Interviewer: The target is a phage head morphogenesis domain-containing protein from Lysinibacillus.

Target sequence: MEEQASKTAWLTKVWMSSLDTRVRKSHRKLDGQKADKDGYFHYGKWKSKAPRLWDVASMDIQCRCHTIYMVNGKLPEYRRGIDYMDDTYQKKLAARIDAYMSDLGLTYKQAFNKAYKEVKPPSVTIPFISYEEWRNQFSGKG

Starting minibinder: MRRRRRRRRRMLRRRLRMLKRKLEVLEEMLKEGEDGDDGVDPNVIEPFMERLRAEMREIERELRQ

Modelled complex:
């Protein structure tokens, strides 16, 4: 008797916000939304089949979100995040700030603002948590 | 020997003052960003501030010797 019947995998498209602090508020709320039966994500009166396809500038410009698929109703065990605590990243940021102060004569504030936009923290694979859960890890309890 | 120790301690005190000024700037940048989504990114600033604080603690420990 064959009890192990073959299963056909089914896929559900899910909105995945980039795990960084610059994700706009509308897209933070989209994190984890399953597309409807026609493949659309919804936000208020707007809908889109994918990131950057809303045809609304406030939703599309500089969006870094992506989609993933649930398989048989299960999310992946892991997702990509940003490691702001990485030692190499912090050292590179410090060095770039110092270079801008010394070579361009910028104030510390000016140098920080310029360098922080140019030096990128590394991505990291983390256990799957929502954007909200991820963001709250950095809201200081201490 | 005493001259080298005095020069190092003076250098450390100067470094400590500079770090304190940097922390003050970063604290103000955090305050400026409290009401704006596009302001300062706390996830970049707060870990970086902690790095500066750790350096300050190390300098303070050395100056107490």
């Amino acid at each position: 008797m064959e009890e192990q019947a073959s299963k056909t995998a089914w896929l559900t498209k899910v909105w995945m916000s980039s795990l960084d602090t610059r994700v706009r508020k509308s897209h933070r709320k989209l994190d984890g939304q399953k597309a409807d039966k026609d493949g659309y994500f919804h936000y208020g009166k707007w809908k889109s089949k994918a990131p950057r396809l809303w045809d609304v500038a406030s939703m599309d410009i500089q969006c870094r979100c992506h989609t993933i698929y649930m398989v048989n109703g299960k999310l992946p065990e892991y997702r990509r995040g940003i490691d702001y605590m990485d030692d190499t990243y912090q050292k590179k940021l410090a060095a770039r700030i110092d270079a801008y102060m010394s070579d361009l004569g910028l104030t510390y504030k000016q140098a920080f603002n310029k360098a922080y936009k140019e030096v990128k923290p590394p991505s990291v694979t983390i256990p799957f948590i929502s954007y909200e859960e991820w963001r709250n890890q950095f809201s200081g309890k201490g | 020997m005493r001259r080298r120790r005095r020069r190092r301690r003076r250098m450390l005190r100067r470094r400590l003052r500079m770090l304190k000024r940097k922390l003050e700037v970063l604290e103000e940048m955090l305050k400026e960003g409290e009401d704006g989504d596009d302001g300062v990114d706390p996830n970049v600033i707060e870990p970086f501030m902690e790095r500066l604080r750790a350096e300050m603690r190390e300098i303070e420990r050395e100056l107490r010797q």

Designer: All structures and binding outcomes here are computed predictions, and none has been measured.

Interviewer: Is Glu32Gln/Asn43Asp in the binder likely to strengthen binding?

Designer: No, it is predicted to weaken it, so the starting design remains the reference. In the first helix, Gln32 reduces a salt bridge with target Lys109 to a hydrogen bond. In the second, Asp43 hydrogen-bonds to target Thr21 but loses target Phe138 and sits near target Asp20, a like charge. Poorer charge pairing is a plausible cause.

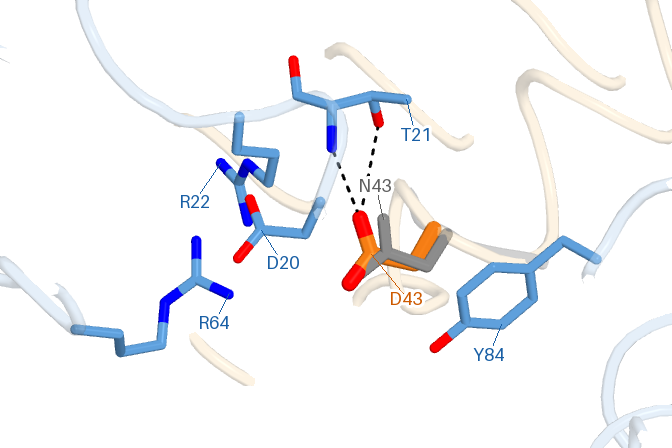
Asn43Asp near target Asp20, Thr21 and Tyr84, with the old side chain overlaid in gray, the new one in orange and target residues in blue. The close-ups each come from a single predicted structure, whose polar contacts are dashed; the text follows the consensus of the predictions, so the two can differ.

Interviewer: Does binding survive Lys22Arg/Leu26Val intact?

Designer: Yes, predicted binding is about the same. In the first helix, Arg22 keeps its contact with target Tyr108 and adds a salt bridge to target Asp98. Val26, like leucine, touches target Tyr108 and Phe112. The contacts do not explain the lack of gain, and the reference stays.

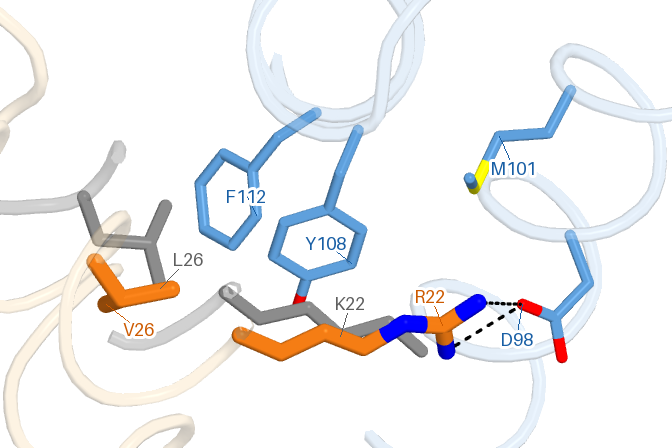
Lys22Arg/Leu26Val beside target Asp98, Tyr108 and Phe112.

Interviewer: Does Leu26Ser/Val44Leu/Phe48His confer improved recognition of the target?

Designer: No, modelled recognition worsens. Ser26 and His48 each hydrogen-bond to target Tyr108, but positions 26 and 44 lose target Phe112, and position 48, in the second helix, loses target Leu93 and Ile97. Hydrogen bonds may be poor compensation for that nonpolar packing.

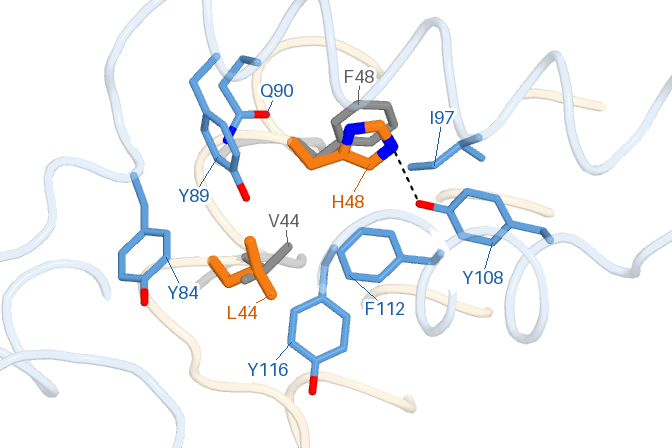
Phe48His and Val44Leu among target Tyr84, Ile97, Tyr108, Phe112 and Tyr116.

Interviewer: Is Leu26Ile/Asp37Leu/Phe48Leu likely to tighten binding?

Designer: No, binding is predicted to be far weaker. Leu37 removes the loop charge that pairs with target Lys25, while the other changes reshape side chains resting against target Phe112. This binder cannot be placed reliably, so its new contacts are unknown.

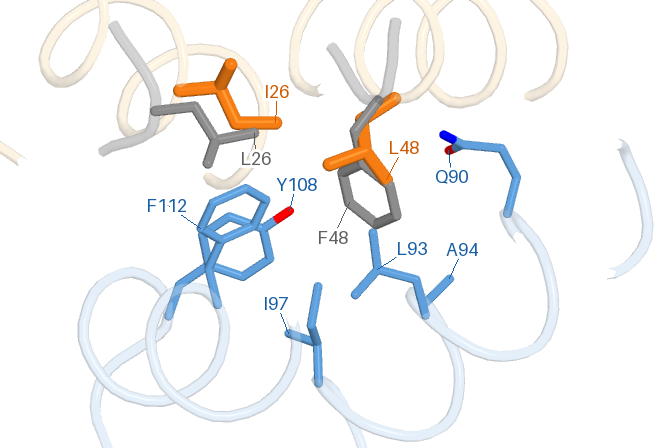
Phe48Leu and Leu26Ile with target Leu93, Ile97, Tyr108 and Phe112.

Interviewer: Does binding hold up under Val25Trp/Arg51Glu?

Designer: No, it weakens sharply in the prediction. In the reference, Val25 lies against target Tyr108 and Lys109, and binder Arg51 against target Gln90. Tryptophan could be too bulky, and glutamate could repel target Asp87, but without a trustworthy pose both are guesses.

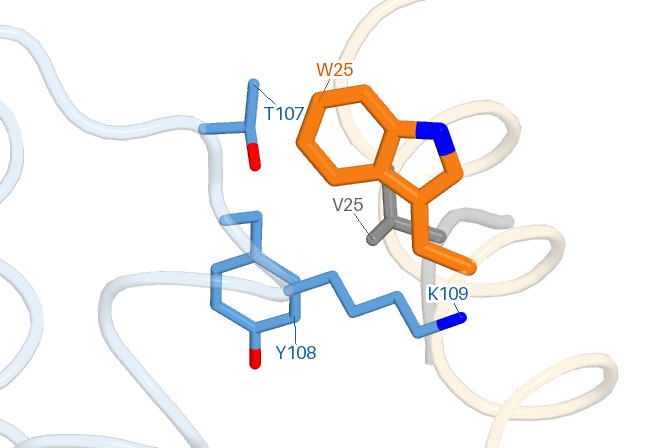
Val25Trp beside target Thr107, Tyr108 and Lys109.

Interviewer: Does Glu32Leu/Leu52Ile improve recognition?

Designer: No, predicted recognition is much worse. Leu32 cannot form the salt bridge to target Lys109, while the original Leu52 only grazes target Tyr108. Losing the charge may matter, as with Gln32, but the binder's placement is too uncertain to tell.

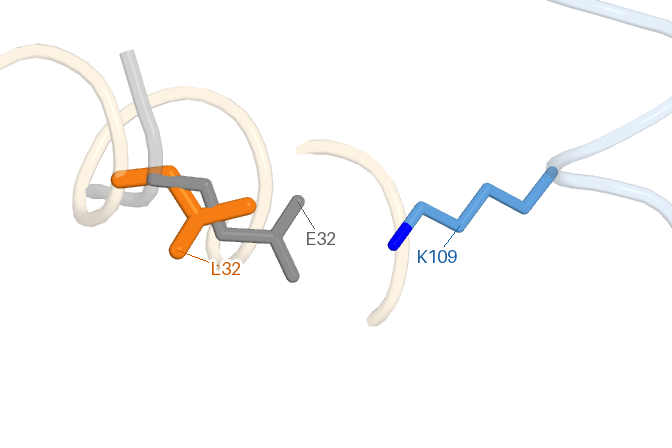
Glu32Leu beside target Lys109, with the variant laid onto the reference pose.

Interviewer: Is Asp37Glu/Val44Thr likely to strengthen binding?

Designer: No, it is expected to weaken it. Glu37 keeps the negative charge but loses the bridge to target Lys25. Val44, in the second helix, touches the target's Tyr84, Phe112 and Tyr116, whereas threonine keeps only the last. Its hydroxyl may suit those aromatic surroundings poorly.

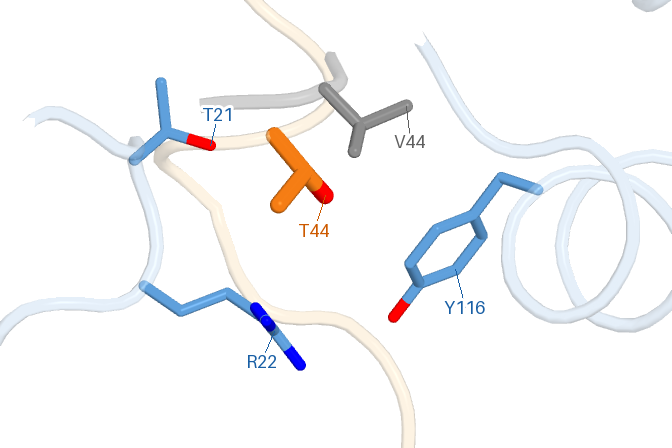
Val44Thr near target Thr21, Arg22 and Tyr116, with the old binder laid onto the new pose.

Interviewer: Does binding survive Asn43Ala/Phe48Ile intact?

Designer: Yes, computed binding is about level, and the reference stays. Ala43 keeps target Tyr84 while giving up target Thr21 and Phe138. Ile48 retains the target's Leu93 and Phe112 but not its Ala94 and Ile97. Binder Asp37 also loses its bridge to target Lys25. Both that bridge and an aromatic ring at 48 seem dispensable in this pairing.

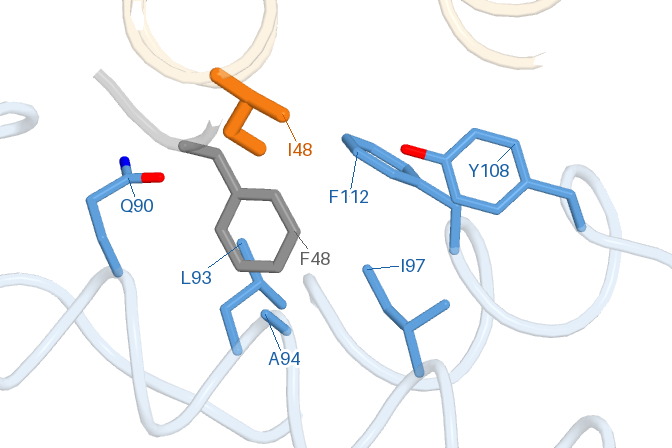
Phe48Ile among target Leu93, Ala94, Ile97 and Phe112.

Interviewer: Does Lys22Arg/Asn43Ala confer improved recognition?

Designer: Yes, predicted recognition improves, and this becomes the reference. Arg22 again adds the salt bridge to target Asp98. Ala43 now touches only target Phe138, a reasonable partner for a methyl group. Each change has already appeared in a neutral pair, so context seems to matter, and neither earns sole credit.

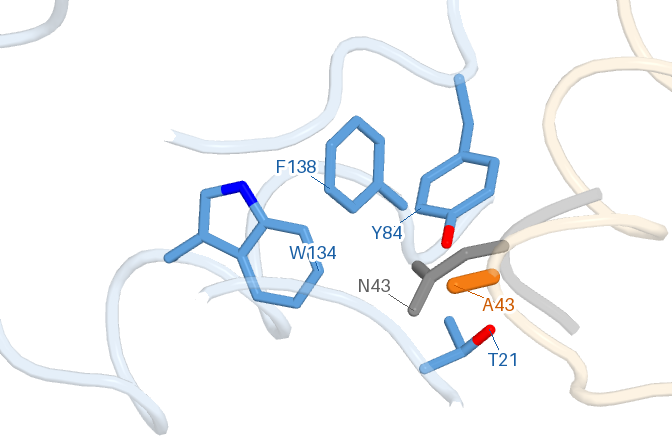
Asn43Ala near target Thr21, Tyr84, Trp134 and Phe138.

Interviewer: Is Val25Phe/Phe48Tyr likely to strengthen binding?

Designer: No, the prediction is weaker binding. Phe25 keeps target Tyr108 but loses target Lys109. Tyr48 retains the target's Ala94, Ile97 and Phe112 but loses its Leu93. Extra bulk at 25 or a hydroxyl in the nonpolar patch around 48 could be responsible.

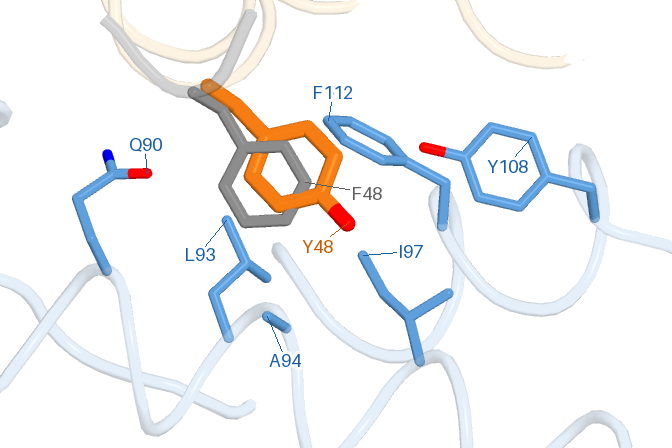
Phe48Tyr among target Leu93, Ala94, Ile97 and Phe112.

Interviewer: Does binding come through Gly36Ala/Ala43Glu/Phe48Leu intact?

Designer: No, modelled binding falls steeply. Loop position 36 has little contact before or after. Glu43 gains hydrogen bonds to target Thr21, but Leu48 keeps only target Phe112, losing the target's Leu93, Ala94 and Ile97. That loss may outweigh the gains, though this trial does not isolate Leu48.

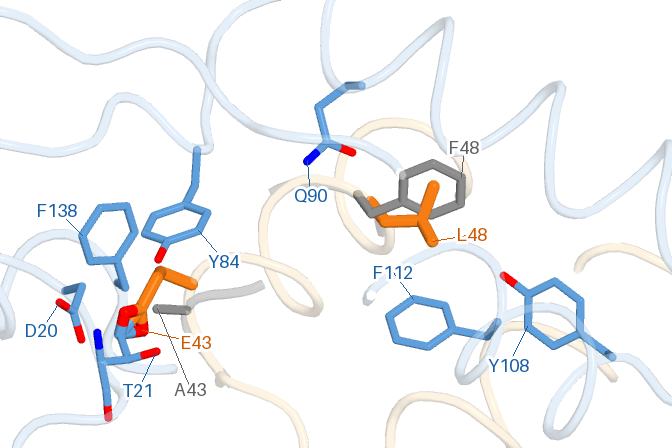
Ala43Glu and Phe48Leu with target Asp20, Thr21, Tyr84, Phe112 and Phe138.

Interviewer: Does Arg22Leu/Leu26Gln give better recognition of the target?

Designer: No, recognition is predicted to worsen. Leu22 still touches target Tyr108 but cannot pair with target Asp98. Gln26 hydrogen-bonds to that tyrosine and loses target Phe112, just as Ser26 does. Position 26 may be better kept nonpolar, although the lost salt bridge could also contribute.

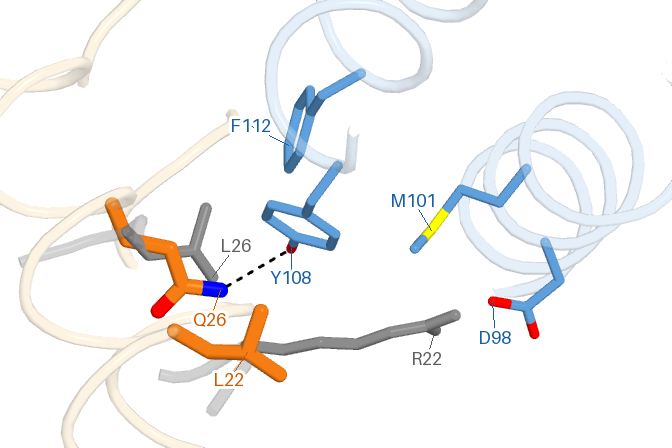
Arg22Leu/Leu26Gln beside target Asp98, Tyr108 and Phe112.

Interviewer: Is Asp35Glu/Val40Ala/Val44Ala likely to strengthen binding?

Designer: No, it is predicted to be neutral, so the reference stands. Position 35 hardly engages the target either way. In the loop, Ala40 keeps target Phe112 and Tyr116 and adds a backbone hydrogen bond to target Asn113. Ala44 loses target Phe112 but, unlike Thr44, keeps target Tyr84, which may be why it is tolerated.

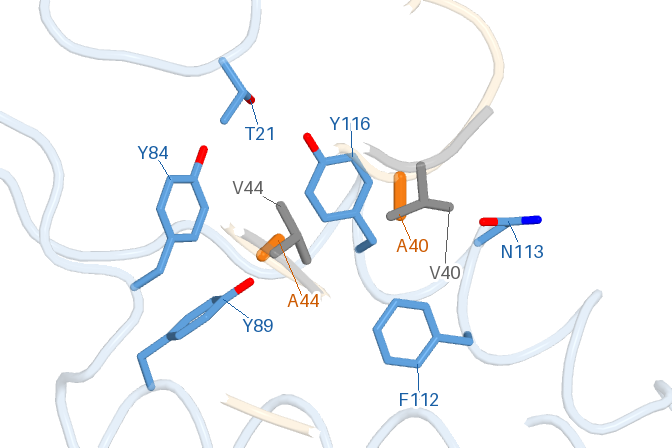
Val44Ala and Val40Ala near target Tyr84, Phe112, Asn113 and Tyr116.

Interviewer: Does binding survive Ala43Gln/Phe48Glu intact?

Designer: No, predicted binding weakens greatly. Gln43 adds contacts with target Tyr84 and Trp134, but binder Glu48 retains only target Phe112. A carboxylate is costly to bury, so it probably suits the patch around target Leu93 and Ile97 poorly.

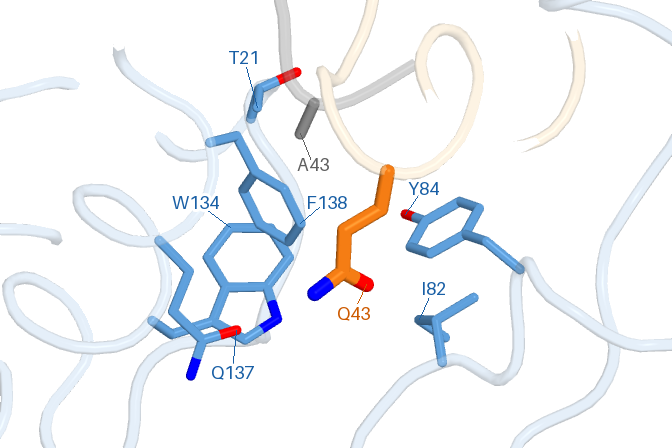
Ala43Gln near target Tyr84, Trp134 and Phe138.

Interviewer: Does Pro42Arg/Val44Leu confer improved recognition?

Designer: Yes, modelled recognition improves, and both changes join the reference. Leu44, like valine, meets target Tyr84, Phe112 and Tyr116, perhaps filling the space better. Arg42, in the same helix, lies against target Arg135, which proline only brushes, although this brings like charges together. The contacts do not clearly explain the gain.

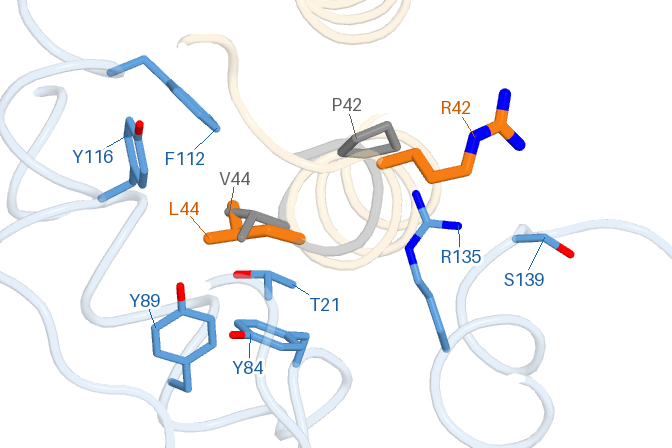
Pro42Arg/Val44Leu with target Tyr84, Phe112, Tyr116 and Arg135.

Interviewer: Is Glu46Ala/Phe48Met/Arg51Phe likely to strengthen binding?

Designer: Yes, it is predicted to, and all three second-helix changes are kept. Position 46 trades target Ser139 for target Phe138. Flexible Met48 loses target Ile97 but holds target Leu93, Ala94 and Phe112. Phe51 still touches target Gln90 and Lys91, giving up a salt bridge to target Asp87 but removing a positive charge beside that lysine. Less repulsion may help, though no change is isolated.

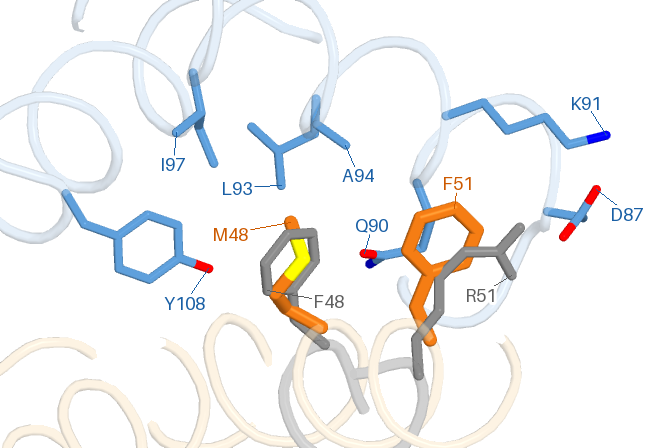
Phe48Met and Arg51Phe among target Asp87, Gln90, Lys91, Leu93 and Ala94.

Interviewer: Which design is best overall?

Designer: The one carrying Lys22Arg/Pro42Arg/Asn43Ala/Val44Leu/Glu46Ala/Phe48Met/Arg51Phe, which is predicted to bind far better than the start.

Its sequence: MRRRRRRRRRMLRRRLRMLKRRLEVLEEMLKEGEDGDDGVDRALIAPMMEFLRAEMREIERELRQ

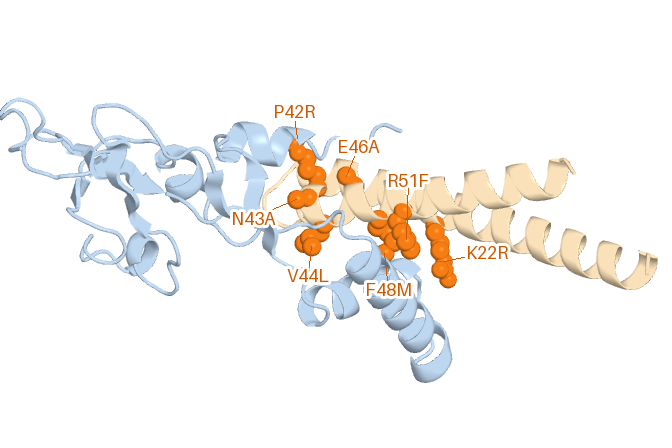
The final complex, with the target pale blue, the binder pale orange and the changed side chains as orange spheres.

Interviewer: What does this target want from a binder?

Designer: The predictions favor a nonpolar core, with binder Val25, Leu26 and Met29 over target Tyr108, Lys109 and Phe112, and an aliphatic residue at 44 against target Tyr84 and Tyr116. At 48 they favor methionine, phenylalanine or isoleucine, which reach both target Leu93 and Phe112. Around that core, they favor binder Arg22, Glu32 and, less clearly, Asp37, paired with target Asp98, Lys109 and Lys25, respectively. The best design also places Arg42 and alanines at 43 and 46 against target Phe138, and binder Phe51 beside target Lys91.

They disfavor polar residues at 26, 44 and 48, leucine or tyrosine at 48, large aromatics at 25, acids at 43 and removal of the charges at 22, 32 and 37. Because the changes always come in groups, each preference remains an inference.